# Fitting a nanobody to a charged and aromatic surface on a 4VR domain

This site posed a problem of mixed chemistry: lysines, arginines and acidic residues surrounded a patch of aromatic rings, prolines and leucines. A binder had to cover the nonpolar surface while accommodating the charges and loop backbone beside it. The target was a 4-vinyl reductase (4VR) domain-containing protein from the Parcubacteria group, and the binder was a nanobody. All complexes were modeled, and all outcomes were predicted from them rather than measured.

Target: MLTKKEAKRLVRETKGEARGVALKDDLDYILEIKGEEGLERVEQRMAELGYPLRKKDIKPMSFYPMGLANLFLLVIKEVFNFTEKDLEDWGASIVKFSLFTKIFLRYFGSLALIAKEAPKIWRDHYTIGDLEMPEYSEKKKYVILRLKNFKMDPIHCSILTGMFSKISQMVVKHPATCKETKCMAKGDSYHELLITW

Starting nanobody: QVQLVESGGGLAQAGGSLRLSCAASGRTDGILVMAWFRQPPGKEREFVAAGNWDDGSTYYADSVKGRFTISRDNAKNTVYLQMNSLKPEDTAVYYCAATFLDYSADEDSYLYWGQGTQVTVSS

The predicted pose of the binder on its target:
Amino acid sequence: MLTKKEAKRLVRETKGEARGVALKDDLDYILEIKGEEGLERVEQRMAELGYPLRKKDIKPMSFYPMGLANLFLLVIKEVFNFTEKDLEDWGASIVKFSLFTKIFLRYFGSLALIAKEAPKIWRDHYTIGDLEMPEYSEKKKYVILRLKNFKMDPIHCSILTGMFSKISQMVVKHPATCKETKCMAKGDSYHELLITW
Amino acid sequence: QVQLVESGGGLAQAGGSLRLSCAASGRTDGILVMAWFRQPPGKEREFVAAGNWDDGSTYYADSVKGRFTISRDNAKNTVYLQMNSLKPEDTAVYYCAATFLDYSADEDSYLYWGQGTQVTVSS
């Protein structure tokens, strides 16, 4: 599946950095659902690709190359043969660790405050990308999220869809859906998600 | 992001000693391993030694074990390579490298590199 050449390209050519908590959250999820043996398989595969890094050695508040974070996601998908549904379930399951969950729950009932704070919270954890909430209506029951200047691998789109579906359900206390309406991997100028409930 | 600056290279006689220094600056808090590589004249770059910042583990190429010692200065983000019992075969450009990854002898695992310092060992 993944080759050392592909891993090297991903790690060295992807712009930006992510805080270590993002990497640890994903590996904590794998530990939870696949146990120590599952985590070891992921770590071993990373080492085989030339990027050895164990969960215990990740420093939560340090910045890591975005490409390394992306490589971990691709390795997890490869090792466990995750489907699109598994990726959405992944996103929904890590909500309890997610910084986005903390923001939405802290400001529940005020889409204006969420819109105001989202860009700042994104940049506290990622050195690239601009998260916005350009449209929302409590009356019409929708939110549009936009992520600009951040090329995502398609795997991220599925995970984010699951995550924001779950967050929205928690906030509005109703079934909610999150649908990707624009994707840079598909040729759009930015990523865009529509959340309805 | 991370800058590495080597110093301490130069000319030595066989059997002599040199001490190389590598100072790291910039966004260094995520660095887990620092290493020395060398490129002999006309040859590919090869691993020399590495140290893990967190647990203090050290690693050496067989060709330098017992002669070279990697160490660090806790206060200065600086790693050293003490080179004793130098041989003409040690002649090379020595490069400092750093990574946030766990130990590897593969240069592709190191994302940050210094400019190199020349070591020349004469007979």

Numbering runs sequentially along each chain, not by an antibody scheme. Each design added nanobody substitutions to the best sequence so far, called the reference.

## Design 1

Asp54→Asn in CDR2 and Phe100→Gln in CDR3 ranked higher than the start and became the reference. Position 54 traded a salt bridge with target Lys59 for a hydrogen bond to target Asp57. Phe100 had packed against target Tyr64, Pro65 and Leu68; glutamine kept the Tyr64 contact and hydrogen-bonded to the target's Phe63 backbone. Binder Leu111 now reached target Pro65. An amide may suit this strand's exposed backbone, though neither substitution was tested alone.

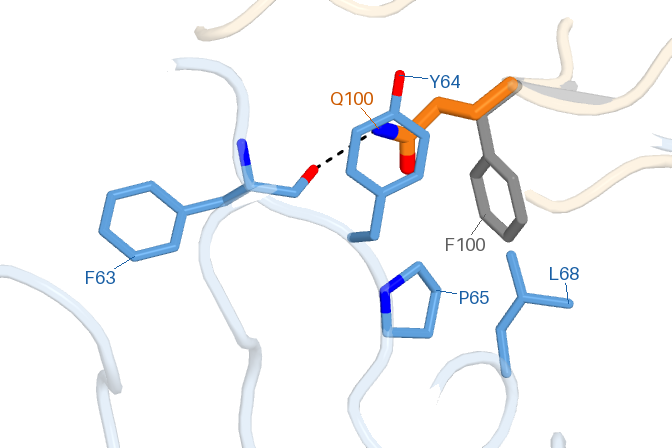
Phe100→Gln beside target Phe63, Tyr64, Pro65 and Leu68, with the old side chain gray, the new one orange and the target blue. Here and below, any dashes link polar atoms that lie close in one sampled model; only those that persist from model to model count as bonds in the text.

## Design 2

Gly30→Phe and Ile31→Leu in CDR1 were computed to be strongly unfavorable. Glycine had only grazed the target, whereas Phe30 packed on target Phe63; position 31 remained marginal. However, binder Gln100 lost its hydrogen bond and Leu111 left target Pro65, suggesting that the altered CDR1 disturbed CDR3's fit.

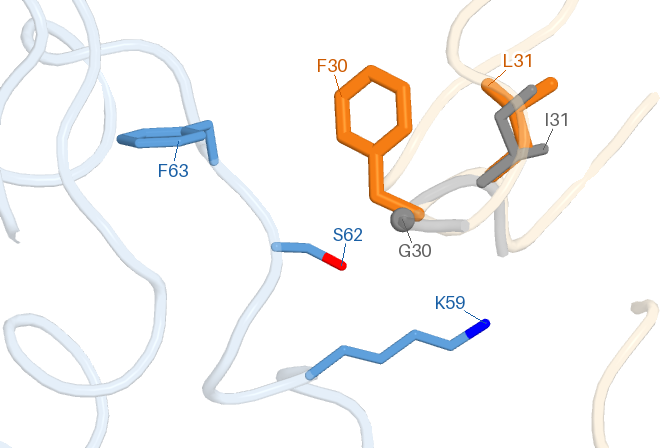
Gly30→Phe and Ile31→Leu near target Lys59, Ser62 and Phe63.

## Design 3

With Leu32→Phe and Asp102→Asn, the ranking was essentially unchanged, and the reference stood. Phe32 rested on target Asp57 as leucine had. Asn102 replaced a like-charge approach to that aspartate with a hydrogen bond and also bonded to the target's Arg54 backbone. These gains may have been offset by binder Asp29 losing its backbone hydrogen bond to target Lys59.

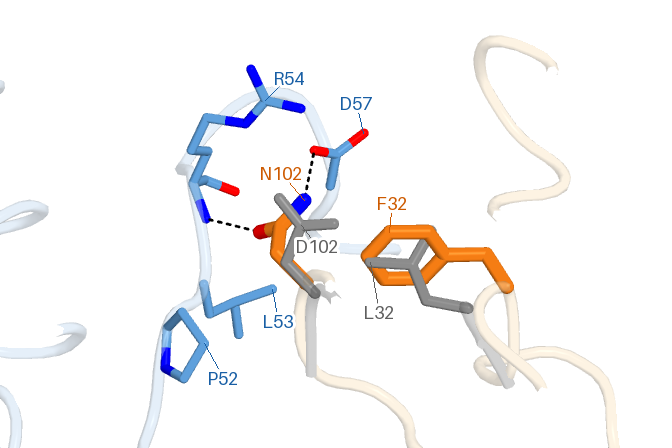
Asp102→Asn and Leu32→Phe with target Pro52, Leu53, Arg54 and Asp57.

## Design 4

The design with Asp29→Tyr and Leu111→Tyr was far inferior by the score. Tyr29 kept the backbone bond to target Lys59 but merely packed on target Ser62, to which aspartate had hydrogen-bonded. Tyr111 added target Val11 to the existing Pro65 contact. The lost bond or the bulkier rings could have been responsible.

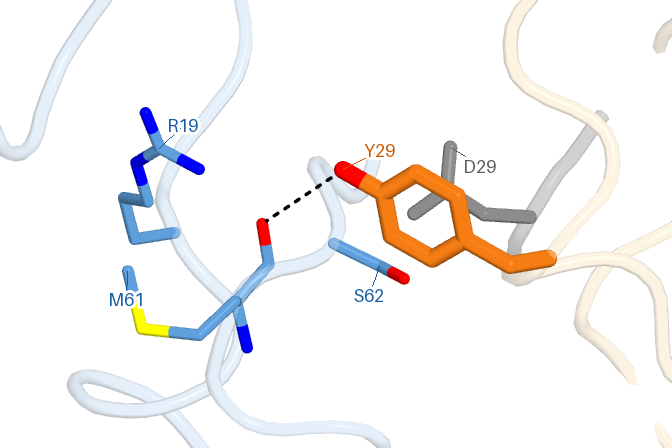
Asp29→Tyr near target Arg19, Met61 and Ser62.

## Design 5

Leu32→Asn with Asn54→Lys ranked lower. Lys54 turned the hydrogen bond to target Asp57 into a salt bridge and reached the target's Lys56 backbone, while binder Asp108 paired with target Arg12. Asn32 gave up leucine's packing on target Asp57. Exposed ion pairs compete with water, and these may have repaid too little.

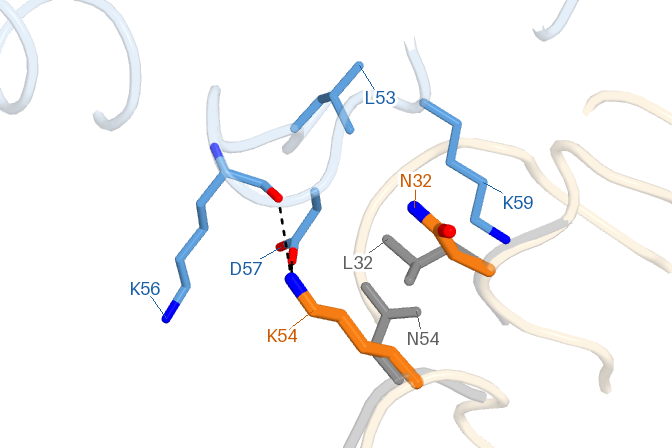
Asn54→Lys and Leu32→Asn among target Leu53, Lys56, Asp57 and Lys59.

## Design 6

Leu101→Phe and Tyr103→Trp were computed to be about neutral and were not retained. Like leucine, Phe101 packed against target Tyr51, Pro52 and Leu68, but it missed Leu53, and binder Leu111 lost target Pro65. Either ring at 103 only brushed target Pro52. The patch apparently tolerated larger hydrophobes without rewarding them.

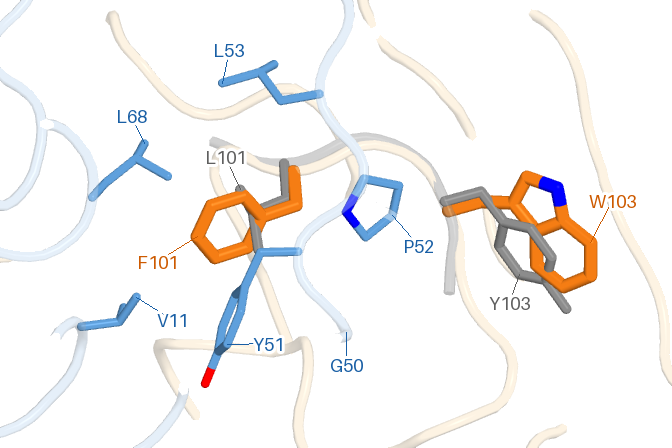
Leu101→Phe and Tyr103→Trp beside target Val11, Tyr51, Pro52, Leu53 and Leu68.

## Design 7

Combining Arg27→Val with Asp102→Trp gave a much lower ranking. Trp102 removed the like charge, kept the backbone pairing with target Pro52 and spread over target Arg54 and Asp57. Valine lost both arginine's salt bridge to target Glu17 and its packing on target Phe63. Losing this CDR1 anchor was a plausible cause, although tryptophan could also have contributed.

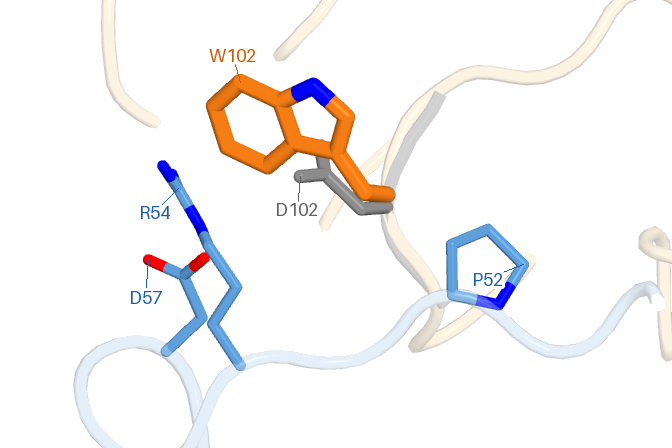
Asp102→Trp against target Pro52, Arg54 and Asp57.

## Design 8

Gln100→Asp and Ser109→Ala proved markedly inferior by the score. Asp100 still touched target Tyr64, but the hydrogen bond to the target's Phe63 backbone disappeared, as did serine's to target Gly50. Neither replacement side chain could donate to a carbonyl, which may explain the cost. A new backbone bond from binder Ile31 to target Lys59 did not compensate.

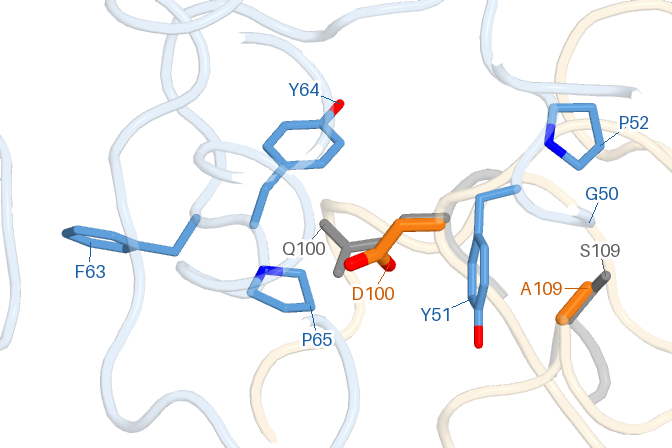
Gln100→Asp and Ser109→Ala with target Gly50, Tyr51, Phe63 and Tyr64.

## Design 9

Asp102→Leu and Asp108→Gln were computed to be favorable, and this became the reference, carrying Asn54 and Gln100 forward. Leu102 preserved the backbone pairing with target Pro52, removed the charge beside target Asp57 and packed along the target's Leu53, Arg54 and Asp57. Binder Leu32 lost its packing on that aspartate.

Gln108 surrendered a salt bridge to target Lys8 but still lay against it, adding packing on target Tyr51 and hydrogen bonds to the target backbone at Lys4 and Leu49. Both neutral side chains seemed to fit more closely, though their contributions could not be separated.

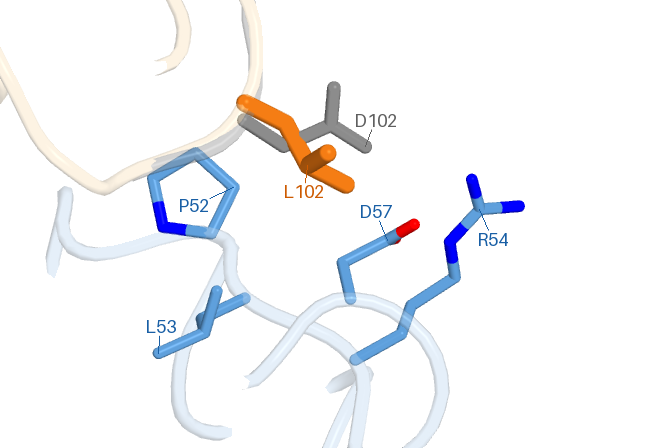
Asp102→Leu along target Pro52, Leu53, Arg54 and Asp57.

## Design 10

Gln100→Tyr together with Gln108→Asp ranked far below the new reference. Tyr100 covered target Tyr64, Pro65 and Leu68, much as the original phenylalanine had, and Asp108 regained the salt bridge to target Lys8. Both glutamines' bonds to the target backbone vanished. Binder Leu101 and Leu102 also lost target Leu53, so the core packing appeared to loosen.

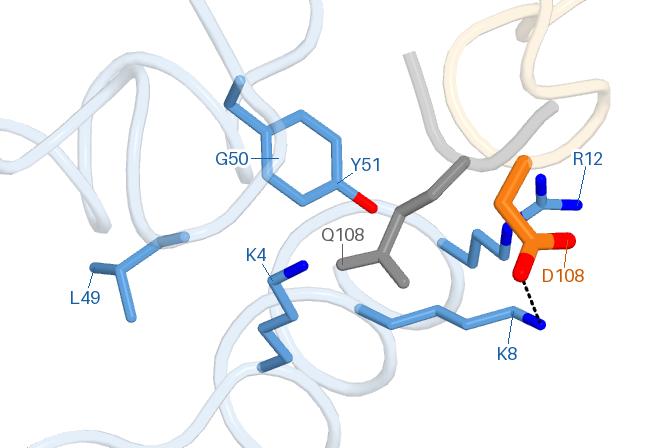
Gln108→Asp near target Lys4, Lys8, Arg12, Leu49 and Tyr51.

## Design 11

For Gln100→Trp and Gln108→Met, the computed effect was strongly unfavorable. Both amides that had bonded to the target backbone were removed, but the binder could not be placed reliably, leaving no new contacts to interpret.

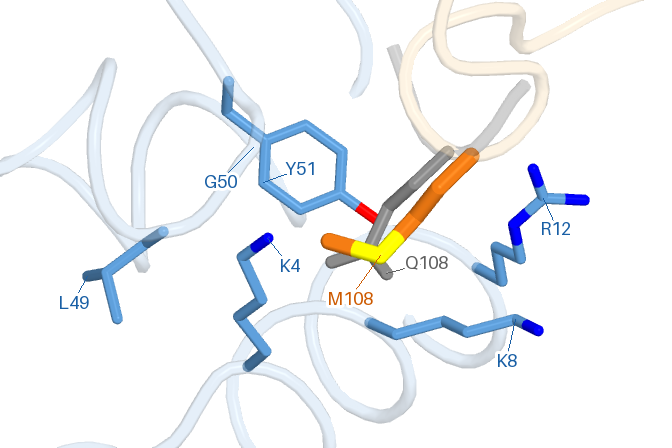
Gln108→Met with target Lys4, Lys8, Leu49 and Tyr51.

## Design 12

Glu107→Asp and Gln108→Trp ranked much lower. Position 107 lost only a glancing contact with target Arg12. Trp108 packed against target Lys4, Lys8, Gly50 and Tyr51 but made none of glutamine's hydrogen bonds, suggesting that covering this surface could not replace satisfying its backbone.

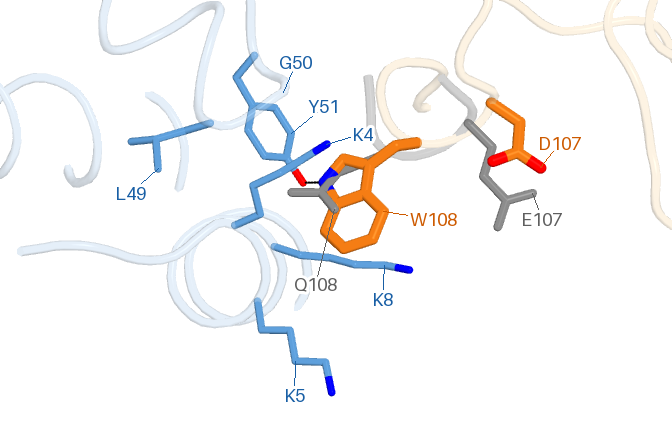
Gln108→Trp and Glu107→Asp near target Lys4, Lys8, Gly50 and Tyr51.

## Design 13

The pairing of Gln108→Arg and Leu111→Val was far inferior by the score, and its binding geometry was uncertain. Arginine may have been repelled by target Lys4 and Lys8, and valine may have been too short for leucine's contacts with target Tyr51 and Pro65.

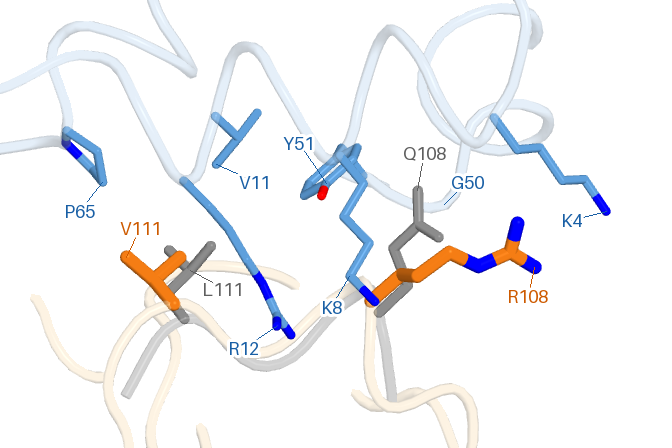
Gln108→Arg and Leu111→Val with target Lys4, Lys8, Tyr51 and Pro65.

## Design 14

Leu32→Asn and Gln108→Asp were computed to be unfavorable. Position 32, already marginal, lost steady contact, and binder Leu102 came off target Asp57. Asp108 again exchanged bonds to the target backbone for a salt bridge with target Lys8. The result was consistent with a preference for glutamine, although Asn32 had also appeared in an earlier lower-ranked design.

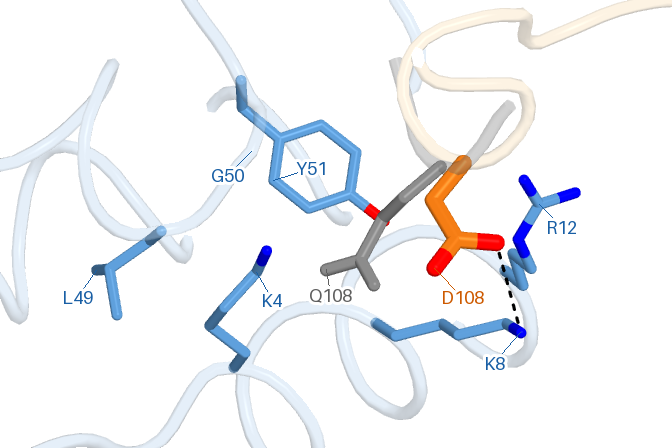
Gln108→Asp beside target Lys4, Lys8, Leu49 and Tyr51.

## Design 15

Arg27→Met with Leu111→Pro fell much lower in the ranking and gave no dependable complex. Arginine had packed on target Phe63, and leucine on target Tyr51 and Pro65. Proline might also have distorted the base of CDR3, but no contacts were available to support this.

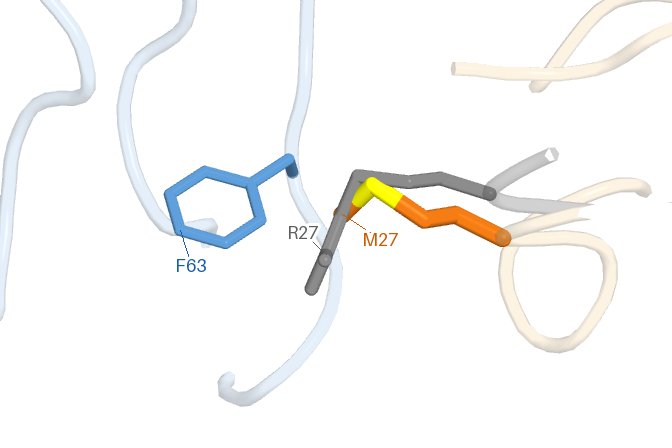
Arg27→Met next to target Phe63.

## Design 16

Ser109→Asp and Leu111→Glu were computed to be highly unfavorable, again without a trustworthy placement. Carboxylates were probably poor replacements for a hydroxyl bonded to the target's Gly50 backbone and a leucine resting on target Tyr51 and Pro65.

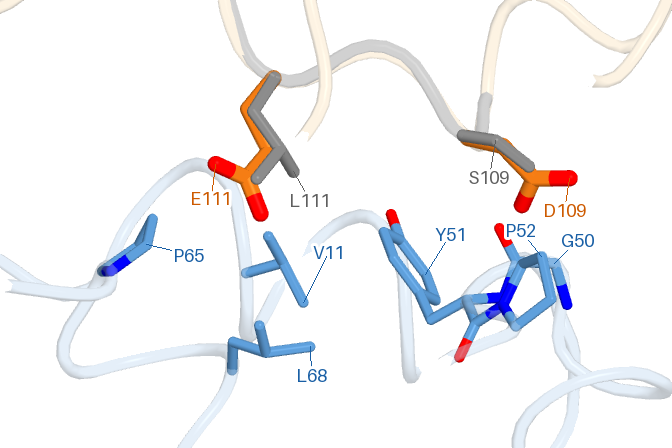
Ser109→Asp and Leu111→Glu, laid onto the reference's pose, near target Gly50, Tyr51 and Pro65.

## The final design and what the predictions favor

Design 9 was the best overall, carrying Asp54→Asn, Phe100→Gln, Asp102→Leu and Asp108→Gln. It ranked far higher than the start, with a confidently modeled interface.

Final nanobody: QVQLVESGGGLAQAGGSLRLSCAASGRTDGILVMAWFRQPPGKEREFVAAGNWNDGSTYYADSVKGRFTISRDNAKNTVYLQMNSLKPEDTAVYYCAATQLLYSADEQSYLYWGQGTQVTVSS

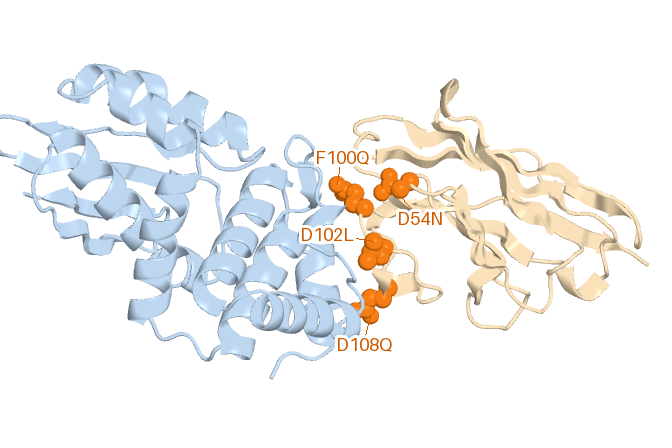
The final complex, with the target pale blue, the binder pale orange and side chains differing from the start as orange spheres.

CDR3 carried most of the interface. The predictions favored leucines at binder positions 101, 102 and 111, covering the target's Tyr51–Arg54 loop, Pro65 and Leu68. Around them they favored neutral side chains that bonded to target backbone: Gln100 to Phe63, Gln108 to Lys4 and Leu49, and Ser109 to Gly50. At the edges, binder Asp106 paired with target Lys4, Arg27 lay on target Phe63, and Asp29 bonded to target Lys59 and Ser62. Binder Asn54 had no clear final contact.

Because substitutions came in pairs, individual preferences remained inferences. The predictions argued against replacing either glutamine with a charged or bulky residue, adding rings at 29 or 30, or disturbing Arg27, Ser109 and Leu111. Despite the site's many charges, they favored close packing and hydrogen bonds to its backbone over additional salt bridges.